One histidine gives this site its character: a lone imidazole on a strand, bordered by an arginine, greasy loops and a long helix that shows both nonpolar and charged side chains. The target is a PTS EIIA type-2 domain-containing protein from an unclassified member of the Spirochaetota, and domains of this family relay a phosphoryl group through a conserved histidine. The binder is a small helical protein of 74 residues. The structures described here and the verdicts on each variant are all computed, not measured, and whether any of these designs truly binds is unknown.

Target sequence: MNIQLKDYLSINRVLFTSSSTKEEVMDELIKVSREDGKVENTGVFKEALLKRESIMSTGIGYGVAIPHVKLAMVKEFFITIFIHKRGVSWESLDNKPVHIILLIAGPENQQEKYLRILAKLVYVIKNPENRKKLLQYNTKYEVYSAFNVE

Starting binder sequence: MSKEKMIEKLIELAKKLRDEGKMDEDVYQKVYKKLVENPEKLSVDDLMELFVLLGYYSDEALENFFDVVEEMFQ

Predicted starting complex, target first:
């Protein structure tokens, strides 16, 4: 299975946010995704996000979080990207604030495709130079382009 | 691959990453604790996700994840 991140990205789902709390950022992620036609039932979507967070924080360290949800109502995989320049608490594994938030959402029962998308995102974001550049960018196009790789 | 074997491999990998200085001790302790305290609460999907997340800390770990995916879905 060959995954290209560009198939799951959209400039309409890239945002710079300054919301103060994890829950406010999650509400904003859902709103942006709904406004782009990717989410219909925001309450169910939010409940699923919070359920996943309760297993182990999606704040994986070095200022990155990868919240995700797998729901039957989501018809296609999509990614929404937020940049939080000041940082927001995510209860991250390394106890540091999060600045780069990468939402992955998709249908149930497509675990291989989900994992391959996740791995490609991890490949991009594990590079400290990529994280540093992302925090220096000021436009949605710059952020979008950083993830539009082969 | 069984859940038990996945858990064993994940613990082994996490210890290696910590010992090599690629994963901070506090991160390692949270991952280890999750794998050993209530392993019955972790699904196969949760374990596969952990393999990818450990790849965040090492190129070798990420390469190993792709091998695991090939084994699981072949």
């Amino acid at each position: 299975m060959n995954i290209q991140l560009k198939d799951y990205l959209s400039i309409n789902r890239v945002l710079f946010t300054s919301s103060s709390t994890k829950e406010e950022v999650m509400d904003e992620l859902i709103k942006v995704s709904r406004e782009d036609g990717k989410v219909e039932n925001t309450g169910v979507f939010k409940e699923a996000l919070l359920k996943r967070e309760s297993i182990m924080s999606t704040g994986i360290g070095y200022g990155v979080a990868i919240p995700h949800v797998k729901l039957a109502m989501v018809k296609e995989f999509f990614i929404t990207i937020f940049i939080h320049k000041r940082g927001v608490s995510w209860e991250s594994l390394d106890n540091k604030p999060v600045h780069i938030i990468l939402l992955i959402a998709g249908p149930e029962n497509q675990q291989e495709k989900y994992l391959r998308i996740l791995a490609k995102l991890v490949y991009v974001i594990k590079n400290p130079e990529n994280r540093k550049k992302l925090l220096q960018y000021n436009t949605k196009y710059e952020v979008y382009s950083a993830f539009n790789v082969e | 691959m069984s859940k038990e074997k996945m858990i064993e491999k994940l613990i082994e990998l996490a210890k290696k990453l910590r010992d090599e200085g690629k994963m901070d001790e506090d991160v390692y302790q949270k991952v280890y604790k999750k794998l050993v305290e209530n392993p019955e609460k972790l699904s196969v999907d949760d374990l596969m996700e952990l393999f990818v997340l450990l790849g965040y800390y090492s190129d070798e770990a990420l390469e190993n994840f792709f091998d695991v995916v090939e084994e699981m879905f072949q």

The histidine is the target's His68. In the starting model, the binder's Glu49, on its third helix, hydrogen-bonds to it and forms a salt bridge with the target's Arg52. Further along the same helix, the binder's Tyr56 lies among the target's Ile60, Gly61, Tyr62, Val64, Val122, Ile125 and Lys126, and its side chain hydrogen-bonds to the backbone of Gly61. The binder's second helix sets Lys30 and Lys34 against the target's loops, where they hydrogen-bond to the backbones of Leu93 and Ile55. Its fourth helix lays Phe65 and Phe73 along the target helix that contains Leu115. In what follows, each variant is compared with the reference, meaning the best design so far.

The first variant combines D46F, on the binder's third helix, with L62M, on its fourth. Binding of this binder to the target, given both substitutions, is predicted to rise, and the variant becomes the reference. Asp46 only grazes the target's Ile55, whereas Phe46 packs against Arg52, Ile55 and Met56. At position 62, contact moves from the target's Tyr123 and Lys126 to Val122. The added nonpolar contact may contribute, but the pair does not show which substitution matters.

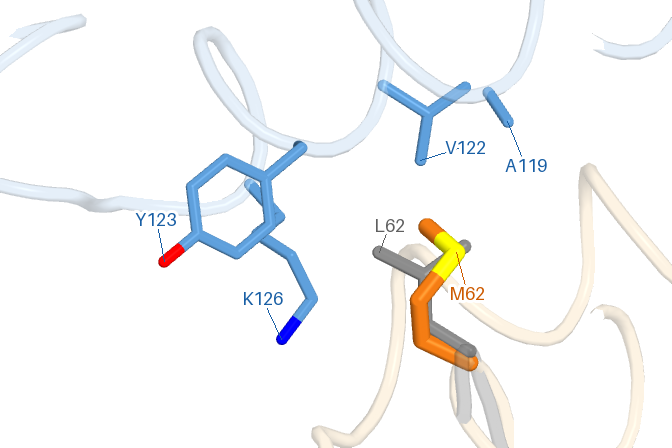
The L62M substitution, with the old side chain in gray, the new one in orange and the target's Ala119, Val122, Tyr123 and Lys126 in blue. These views use one predicted model apiece and draw its polar contacts as dashes; the text counts only contacts that most of the models share.

The next variant adds D26V on the second helix, V52A on the third and V69Y on the fourth. Judged against the reference, its predicted hold on the target is firmer, and all three substitutions are carried forward. Val26 gives up a hydrogen bond to the target's Asn95 and packs on Asp94. Ala52 keeps only Leu118 of the contacts Val52 makes with Leu115, Leu118 and Ala119. Tyr69 replaces a valine that hardly meets the target, packing on Glu112, Leu115 and Arg116 and hydrogen-bonding to Glu112. The larger side chain at 69 offers a plausible reason, though the three changes are not separated.

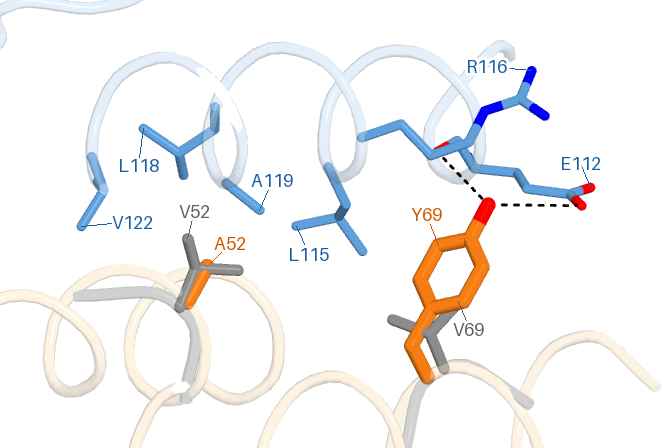
The V69Y and V52A substitutions beside the target's Glu112, Leu115, Arg116, Leu118, Ala119 and Val122.

V44I and F46D, both on the third helix, make up the following variant. Its computed verdict is inconsequential, and the reference stays as it is. Residue 44 has no steady contact with the target as either valine or isoleucine. Asp46 gives up the packing of Phe46 on Arg52, Ile55 and Met56 and returns to a glancing approach to Ile55. The contacts alone do not explain why so visible a loss goes unpunished, but it suggests that the ring at 46 is not essential here.

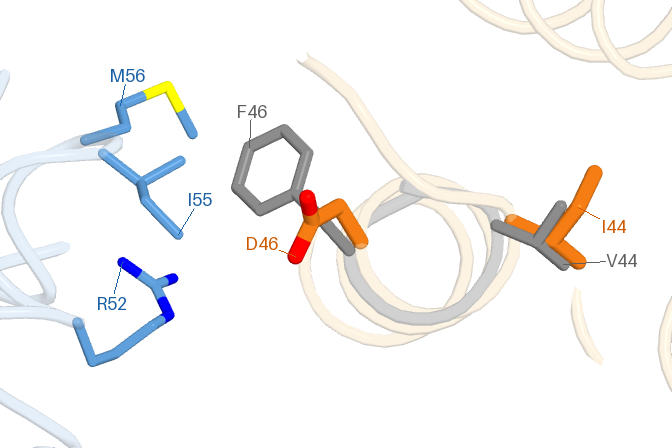
The F46D and V44I substitutions beside the target's Arg52, Ile55 and Met56.

V26T and K34R alter two positions on the second helix. Once they are made, the predicted interaction with the target is preserved much as in the reference, which is retained. Thr26 comes close to the target's Leu93 and Asn95 without packing on Asp94 as Val26 does. Arg34 still packs on Ile55 and Met56 but loses the side-chain hydrogen bond that Lys34 makes to the backbone of Ile55. Both side chains at 34 are long and positively charged, which may be why the exchange is tolerated.

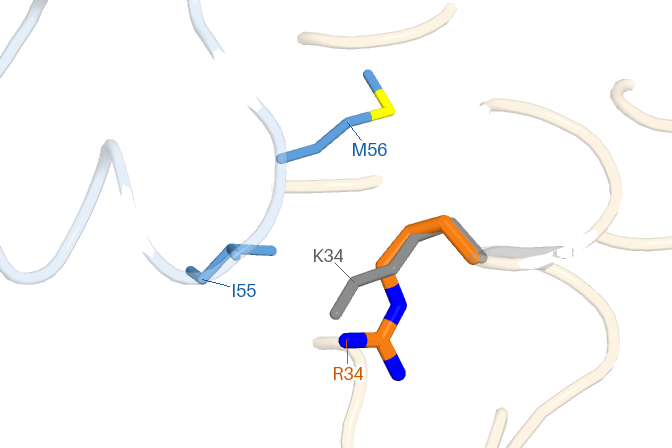
The K34R substitution beside the target's Ile55 and Met56.

Another variant joins L50V on the third helix to Y69M and F73S on the fourth. When these are applied, contact with the target is expected to persist about unchanged, and the reference is kept. Residue 50 only skims Met56 in either form. Met69 loses the hydrogen bonds to Glu112 but still packs on Glu112, Leu115 and Arg116, so retained nonpolar contact may compensate at that position. Ser73 loses all of Phe73's packing on Gln111, Glu112 and Leu115, and the contacts do not explain why this carries no predicted cost.

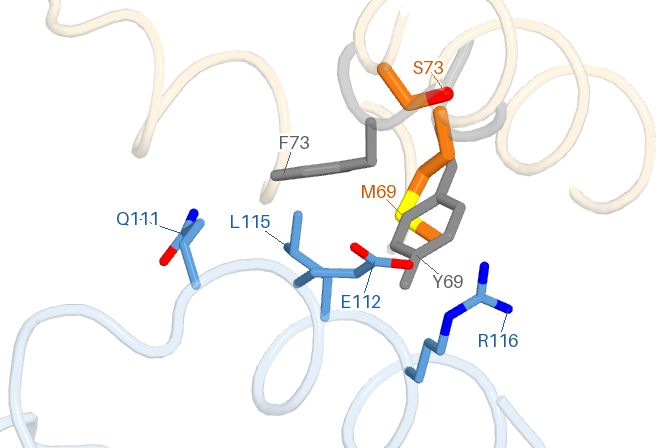
The Y69M and F73S substitutions beside the target's Gln111, Glu112, Leu115 and Arg116.

K22M in a loop, V27E on the second helix and G55A on the third come next. The variant is predicted to bind the target less tightly than the reference, and none of the three is kept. Residues 22 and 55 have only marginal contact before and after. Glu27 still packs on the target's Leu93 and Asp94, as Val27 does, but now sets a negative charge near that of Asp94. Repulsion between like charges is a reasonable inference for the loss, although the substitutions are not tested apart. Val26 also loses its packing on Asp94, and Tyr56 its contact with Val122.

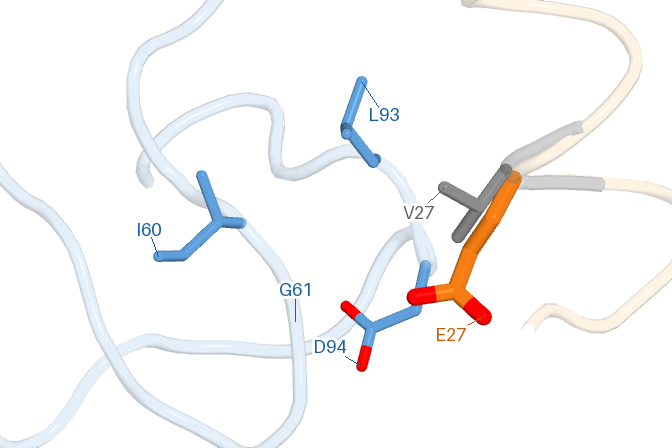
The V27E substitution beside the target's Ile60, Gly61, Leu93 and Asp94.

K34R returns in the next variant, this time with F46Y. Binding of this binder to the target, given the two substitutions, is predicted to stay about level, so the reference does not change. Arg34 again keeps its packing on Ile55 and Met56 without the hydrogen bond to the Ile55 backbone. Tyr46 retains contact with Arg52 and Ile55 but not Met56, while the binder's Val31 now packs on Met56. Tyrosine keeps the aromatic ring of phenylalanine, which probably makes the change at 46 a mild one.

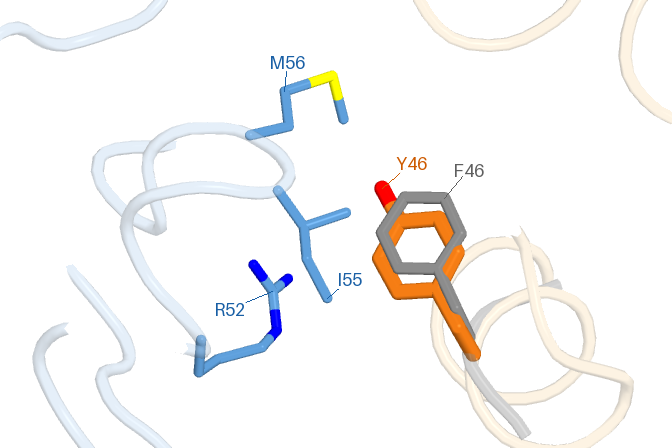
The F46Y substitution beside the target's Arg52, Ile55 and Met56.

F46L and Y57F both fall on the third helix. Judged against the reference, this variant's predicted hold on the target is neither clearly firmer nor looser, and the reference stands. Leu46 packs on Ile55 alone, giving up Arg52 and Met56. Phe57 cannot make the side-chain hydrogen bond that joins Tyr57 to the backbone of Ile60, and it lies only at the margin of Ile60 and Tyr62. Since phenylalanine differs from tyrosine by just the hydroxyl group, that hydrogen bond appears to be dispensable in this setting.

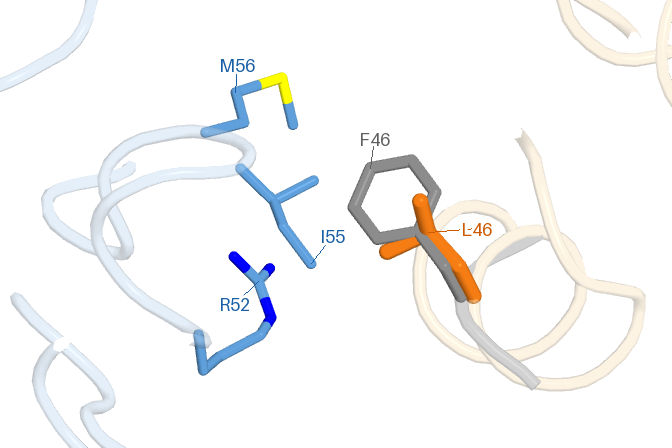
The F46L substitution beside the target's Arg52, Ile55 and Met56.

E49D and A52I, on the third helix, are then combined with M62E on the fourth. The computed verdict on this variant is detrimental, and the reference is unchanged. Asp49 loses the salt bridge to Arg52 and the hydrogen bond to His68, packing on Tyr114 instead. Ile52 adds Ala119 to the contact with Leu118. Glu62 gains a salt bridge with the target's Lys120, while the one between the binder's Asp59 and Lys126 disappears. Aspartate's shorter side chain may be unable to serve both Arg52 and His68, but the blame cannot be assigned among three substitutions.

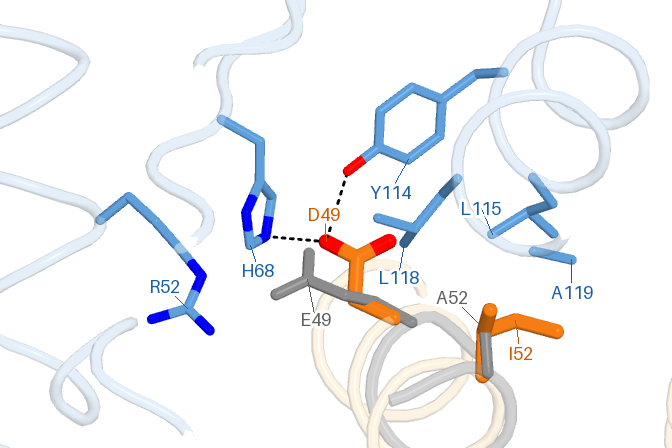
The E49D and A52I substitutions beside the target's Arg52, His68, Tyr114, Leu115, Leu118 and Ala119.

V26D, Y56K and Y69V touch the second, third and fourth helices in turn. Once they are made, the predicted interaction with the target is severely undermined, and the reference is retained. The binder also settles in a different pose, so the contacts cannot be matched one for one. Asp26 has no steady contact, Val69 packs on Ala119, and Lys56 leaves Tyr56's whole group of neighbors to pack on Leu93. A positive charge suits a largely nonpolar pocket that also contains Lys126 poorly, which is a likely but unisolated reason.

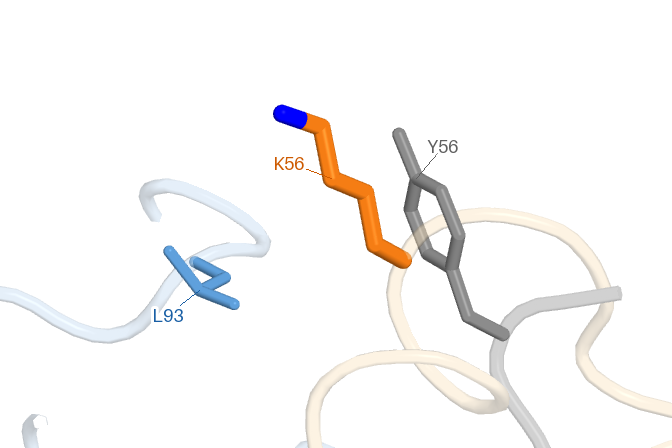
The Y56K substitution beside the target's Leu93, with the earlier binder laid onto the new pose.

V31S on the second helix is paired with F65M on the fourth. When both are applied, contact with the target is expected to weaken, and neither is carried forward. Val31 has only slight contact with Met56 and Leu93, and Ser31 has none that is steady. Met65 keeps Ala119 but loses Leu115, which Phe65 also covers. Tyr69, itself unaltered, loses its hydrogen bonds to Glu112. Reduced nonpolar contact on the fourth helix is a fair inference, with the share of each substitution unknown.

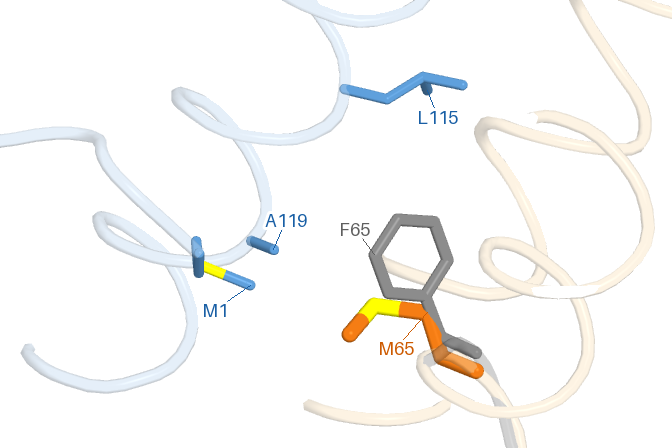
The F65M substitution beside the target's Met1, Leu115 and Ala119.

L53F on the third helix and F73L on the fourth form another pair. This variant is predicted to bind the target less tightly than the reference, which therefore remains in place. Phe53 adds Ile60 to Leu53's contact with Leu118, so the contacts at 53 show no loss. Leu73 only brushes Glu112, where Phe73 packs on Gln111, Glu112 and Leu115. Yet F73S, which removes even more, is tolerated in other company. The extra bulk of phenylalanine at 53 is thus one possible cause, not an established one.

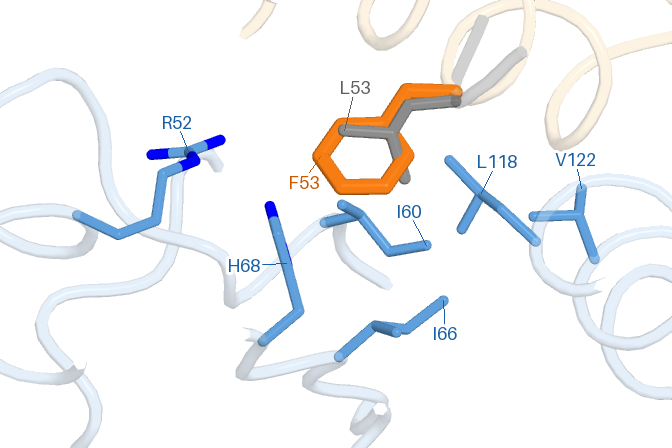
The L53F substitution beside the target's Arg52, Ile60, Ile66, His68, Leu118 and Val122.

F46D, A52V and Y69V together restore three side chains of the starting design. Binding of this binder to the target, given all three, is predicted to drop, and the reference is kept. Asp46 again loses its packing on Arg52, Ile55 and Met56. Val52 reaches Ala119 and Val122 as well as Leu118. Val69 merely approaches Glu112 and Arg116, without Tyr69's hydrogen bonds or packing. Because F46D with V44I is predicted to be neutral, the smaller side chain at 69 is a reasonable suspect, though A52V is not excluded.

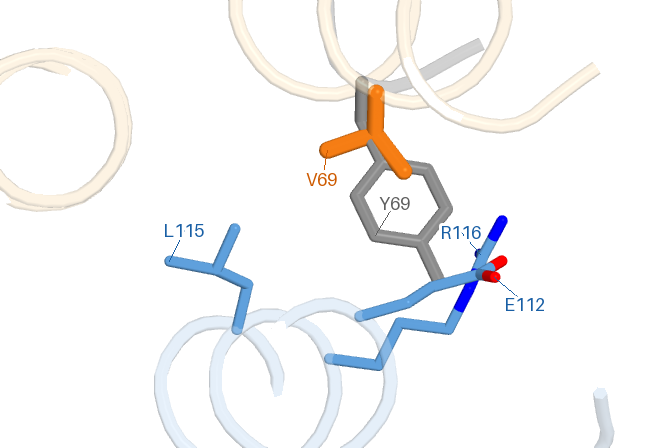
The Y69V substitution beside the target's Glu112, Leu115 and Arg116.

M48L on the third helix and Y69L on the fourth are made together. Judged against the reference, the variant's predicted hold on the target is about as firm, and the reference does not move. Leu48 packs on Leu115 just as Met48 does. Leu69 keeps Leu115 and Arg116 but loses packing on Glu112 and both hydrogen bonds to it. Leucine is nonpolar and larger than valine, so it may preserve enough contact at 69 without the hydroxyl group.

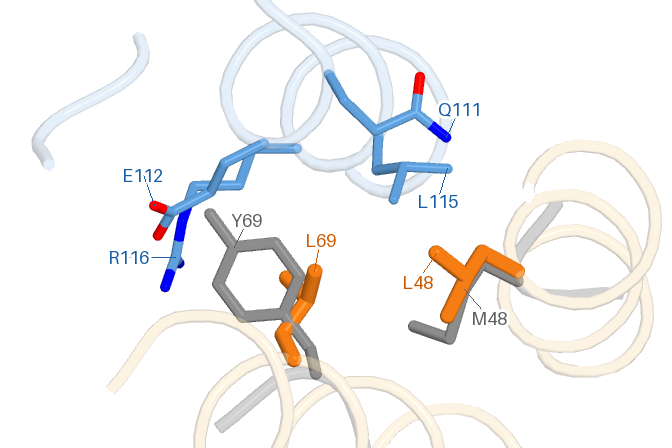
The Y69L and M48L substitutions beside the target's Gln111, Glu112, Leu115 and Arg116.

K22R in the loop and K30T on the second helix follow. The computed verdict is inconsequential, and the reference persists. Residue 22 stays at the edge of Tyr62 in either form. Lys30 makes side-chain hydrogen bonds to the backbones of Ser92 and Leu93 and to Asn95. Thr30 has none of these and retains only the packing on Leu93. The contacts do not explain why the loss is harmless; perhaps polar groups at this loop gain little over water.

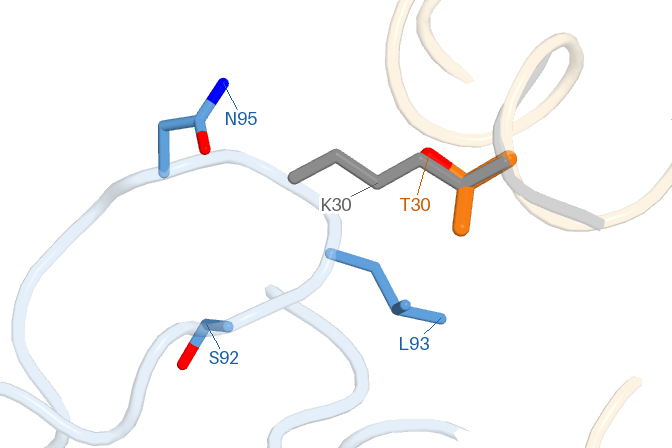
The K30T substitution beside the target's Ser92, Leu93 and Asn95.

A52L and Y56M, on the third helix, are joined by S58N in the loop after it. Once these are made, the predicted interaction with the target is undermined, and the reference stays. Leu52 packs on Leu115, Leu118 and Ala119, more than Ala52 reaches, but Met62 loses its contacts with Val122 and Tyr123. Met56 keeps most of Tyr56's nonpolar neighbors but not Gly61 or the hydrogen bond to its backbone. Residue 58 stays marginal. Methionine's lack of a hydrogen-bonding group may matter, though crowding from Leu52 could equally be involved.

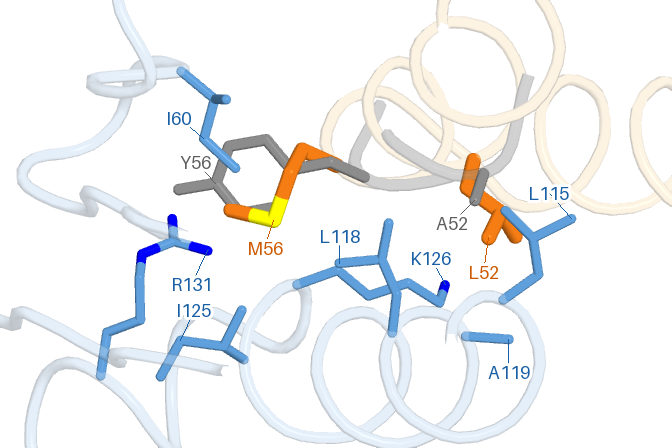
The Y56M and A52L substitutions beside the target's Ile60, Leu115, Leu118, Ala119, Ile125, Lys126 and Arg131.

D24E in a loop is combined with M48L and Y56H on the third helix. When all three are applied, contact with the target is expected to persist about unchanged, so the reference is not replaced. Glu24 forms a salt bridge with the target's Lys96, and Leu48 keeps its place on Leu115. His56 loses Gly61, Val122 and Lys126 as packing partners but retains Ile60, Tyr62, Val64 and Ile125, along with the side-chain hydrogen bond to the Gly61 backbone. An aromatic ring with a polar group may therefore be an adequate substitute for tyrosine, unless Glu24 masks a cost.

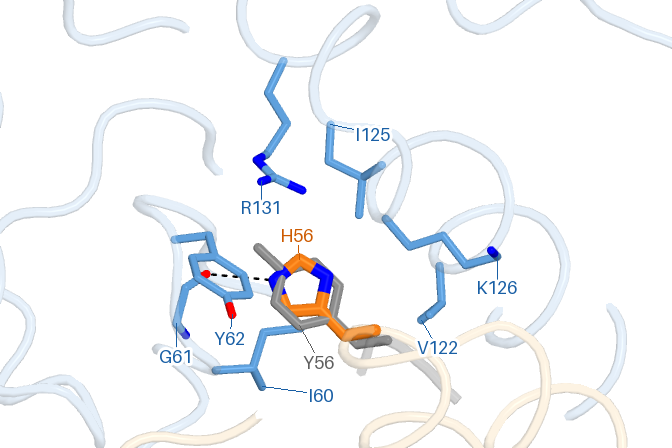
The Y56H substitution beside the target's Ile60, Gly61, Tyr62, Val122, Ile125, Lys126 and Arg131.

M48F and Y57V are both on the third helix. The variant is predicted to bind the target far less tightly than the reference, and neither substitution is adopted. Phe48 still packs on Leu115, as Met48 does. Val57 loses the hydrogen bond to the Ile60 backbone and only approaches Tyr62. Y57F also loses that bond and is tolerated, so the missing hydroxyl group alone is an unlikely cause. Loss of the ring at 57 or the rigid bulk of phenylalanine at 48 may be responsible, but the visible contacts do not account for so large a fall.

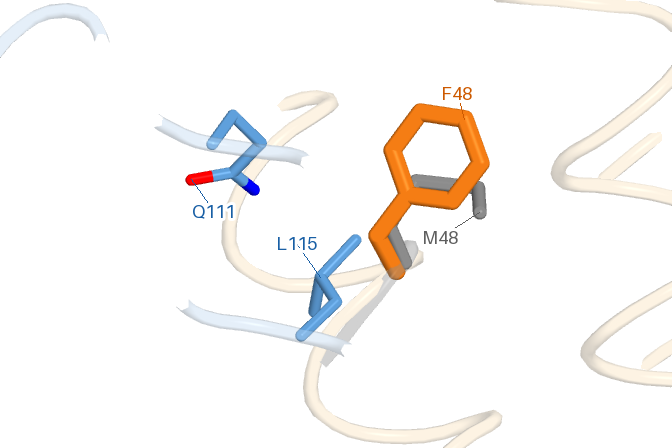
The M48F substitution beside the target's Gln111 and Leu115.

The best design overall is thus the reference that carries D26V, D46F, V52A, L62M and V69Y. It is predicted to bind far better than the starting binder.

Final binder sequence: MSKEKMIEKLIELAKKLRDEGKMDEVVYQKVYKKLVENPEKLSVDFLMELFALLGYYSDEAMENFFDVYEEMFQ

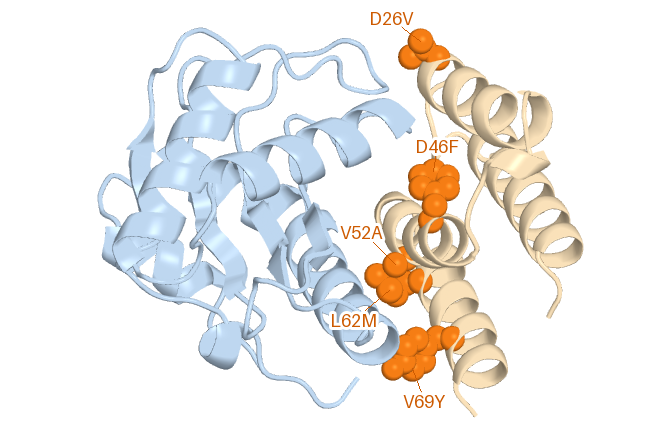
The whole final complex, with the target in pale blue, the binder in pale orange and the side chains that differ from the start as orange spheres.

What this target wants from a binder, as far as the predictions show, is a third helix that joins nonpolar packing to a few well-placed polar groups, and a fourth helix that covers Leu115 and its neighbors. Every variant changes more than one residue, so these preferences remain provisional. At binder position 56, the predictions favor tyrosine, with histidine a possible alternative; lysine is best avoided and methionine is doubtful. Position 57 appears to favor an aromatic ring, with or without its hydroxyl group. Position 49 favors glutamate, which meets both Arg52 and His68, over the shorter aspartate.

Position 48 accepts methionine or leucine against Leu115, while phenylalanine is suspect. Alanine at 52 belongs to the best design, and every larger nonpolar residue tried there in its place appears in a weaker variant, always with other changes. Leucine at 53 and phenylalanine at 65 are also the safer choices. Position 69 favors a side chain with reach: tyrosine, methionine and leucine all hold up, whereas valine appears only in variants that fare worse.

Other positions are more forgiving. Position 46 tolerates phenylalanine, tyrosine, leucine and, in one pairing, aspartate. Lysine can give way to threonine at 30 or arginine at 34 without a predicted cost, and serine at 73 is tolerated in one combination. Near Asp94, valine or threonine serves at position 26 and valine at 27, while added negative charge is best avoided. A hydrogen bond seen in a model is therefore not proof of a needed one: the predictions more often favor side chains that fit the nonpolar surface and avoid misplaced charge.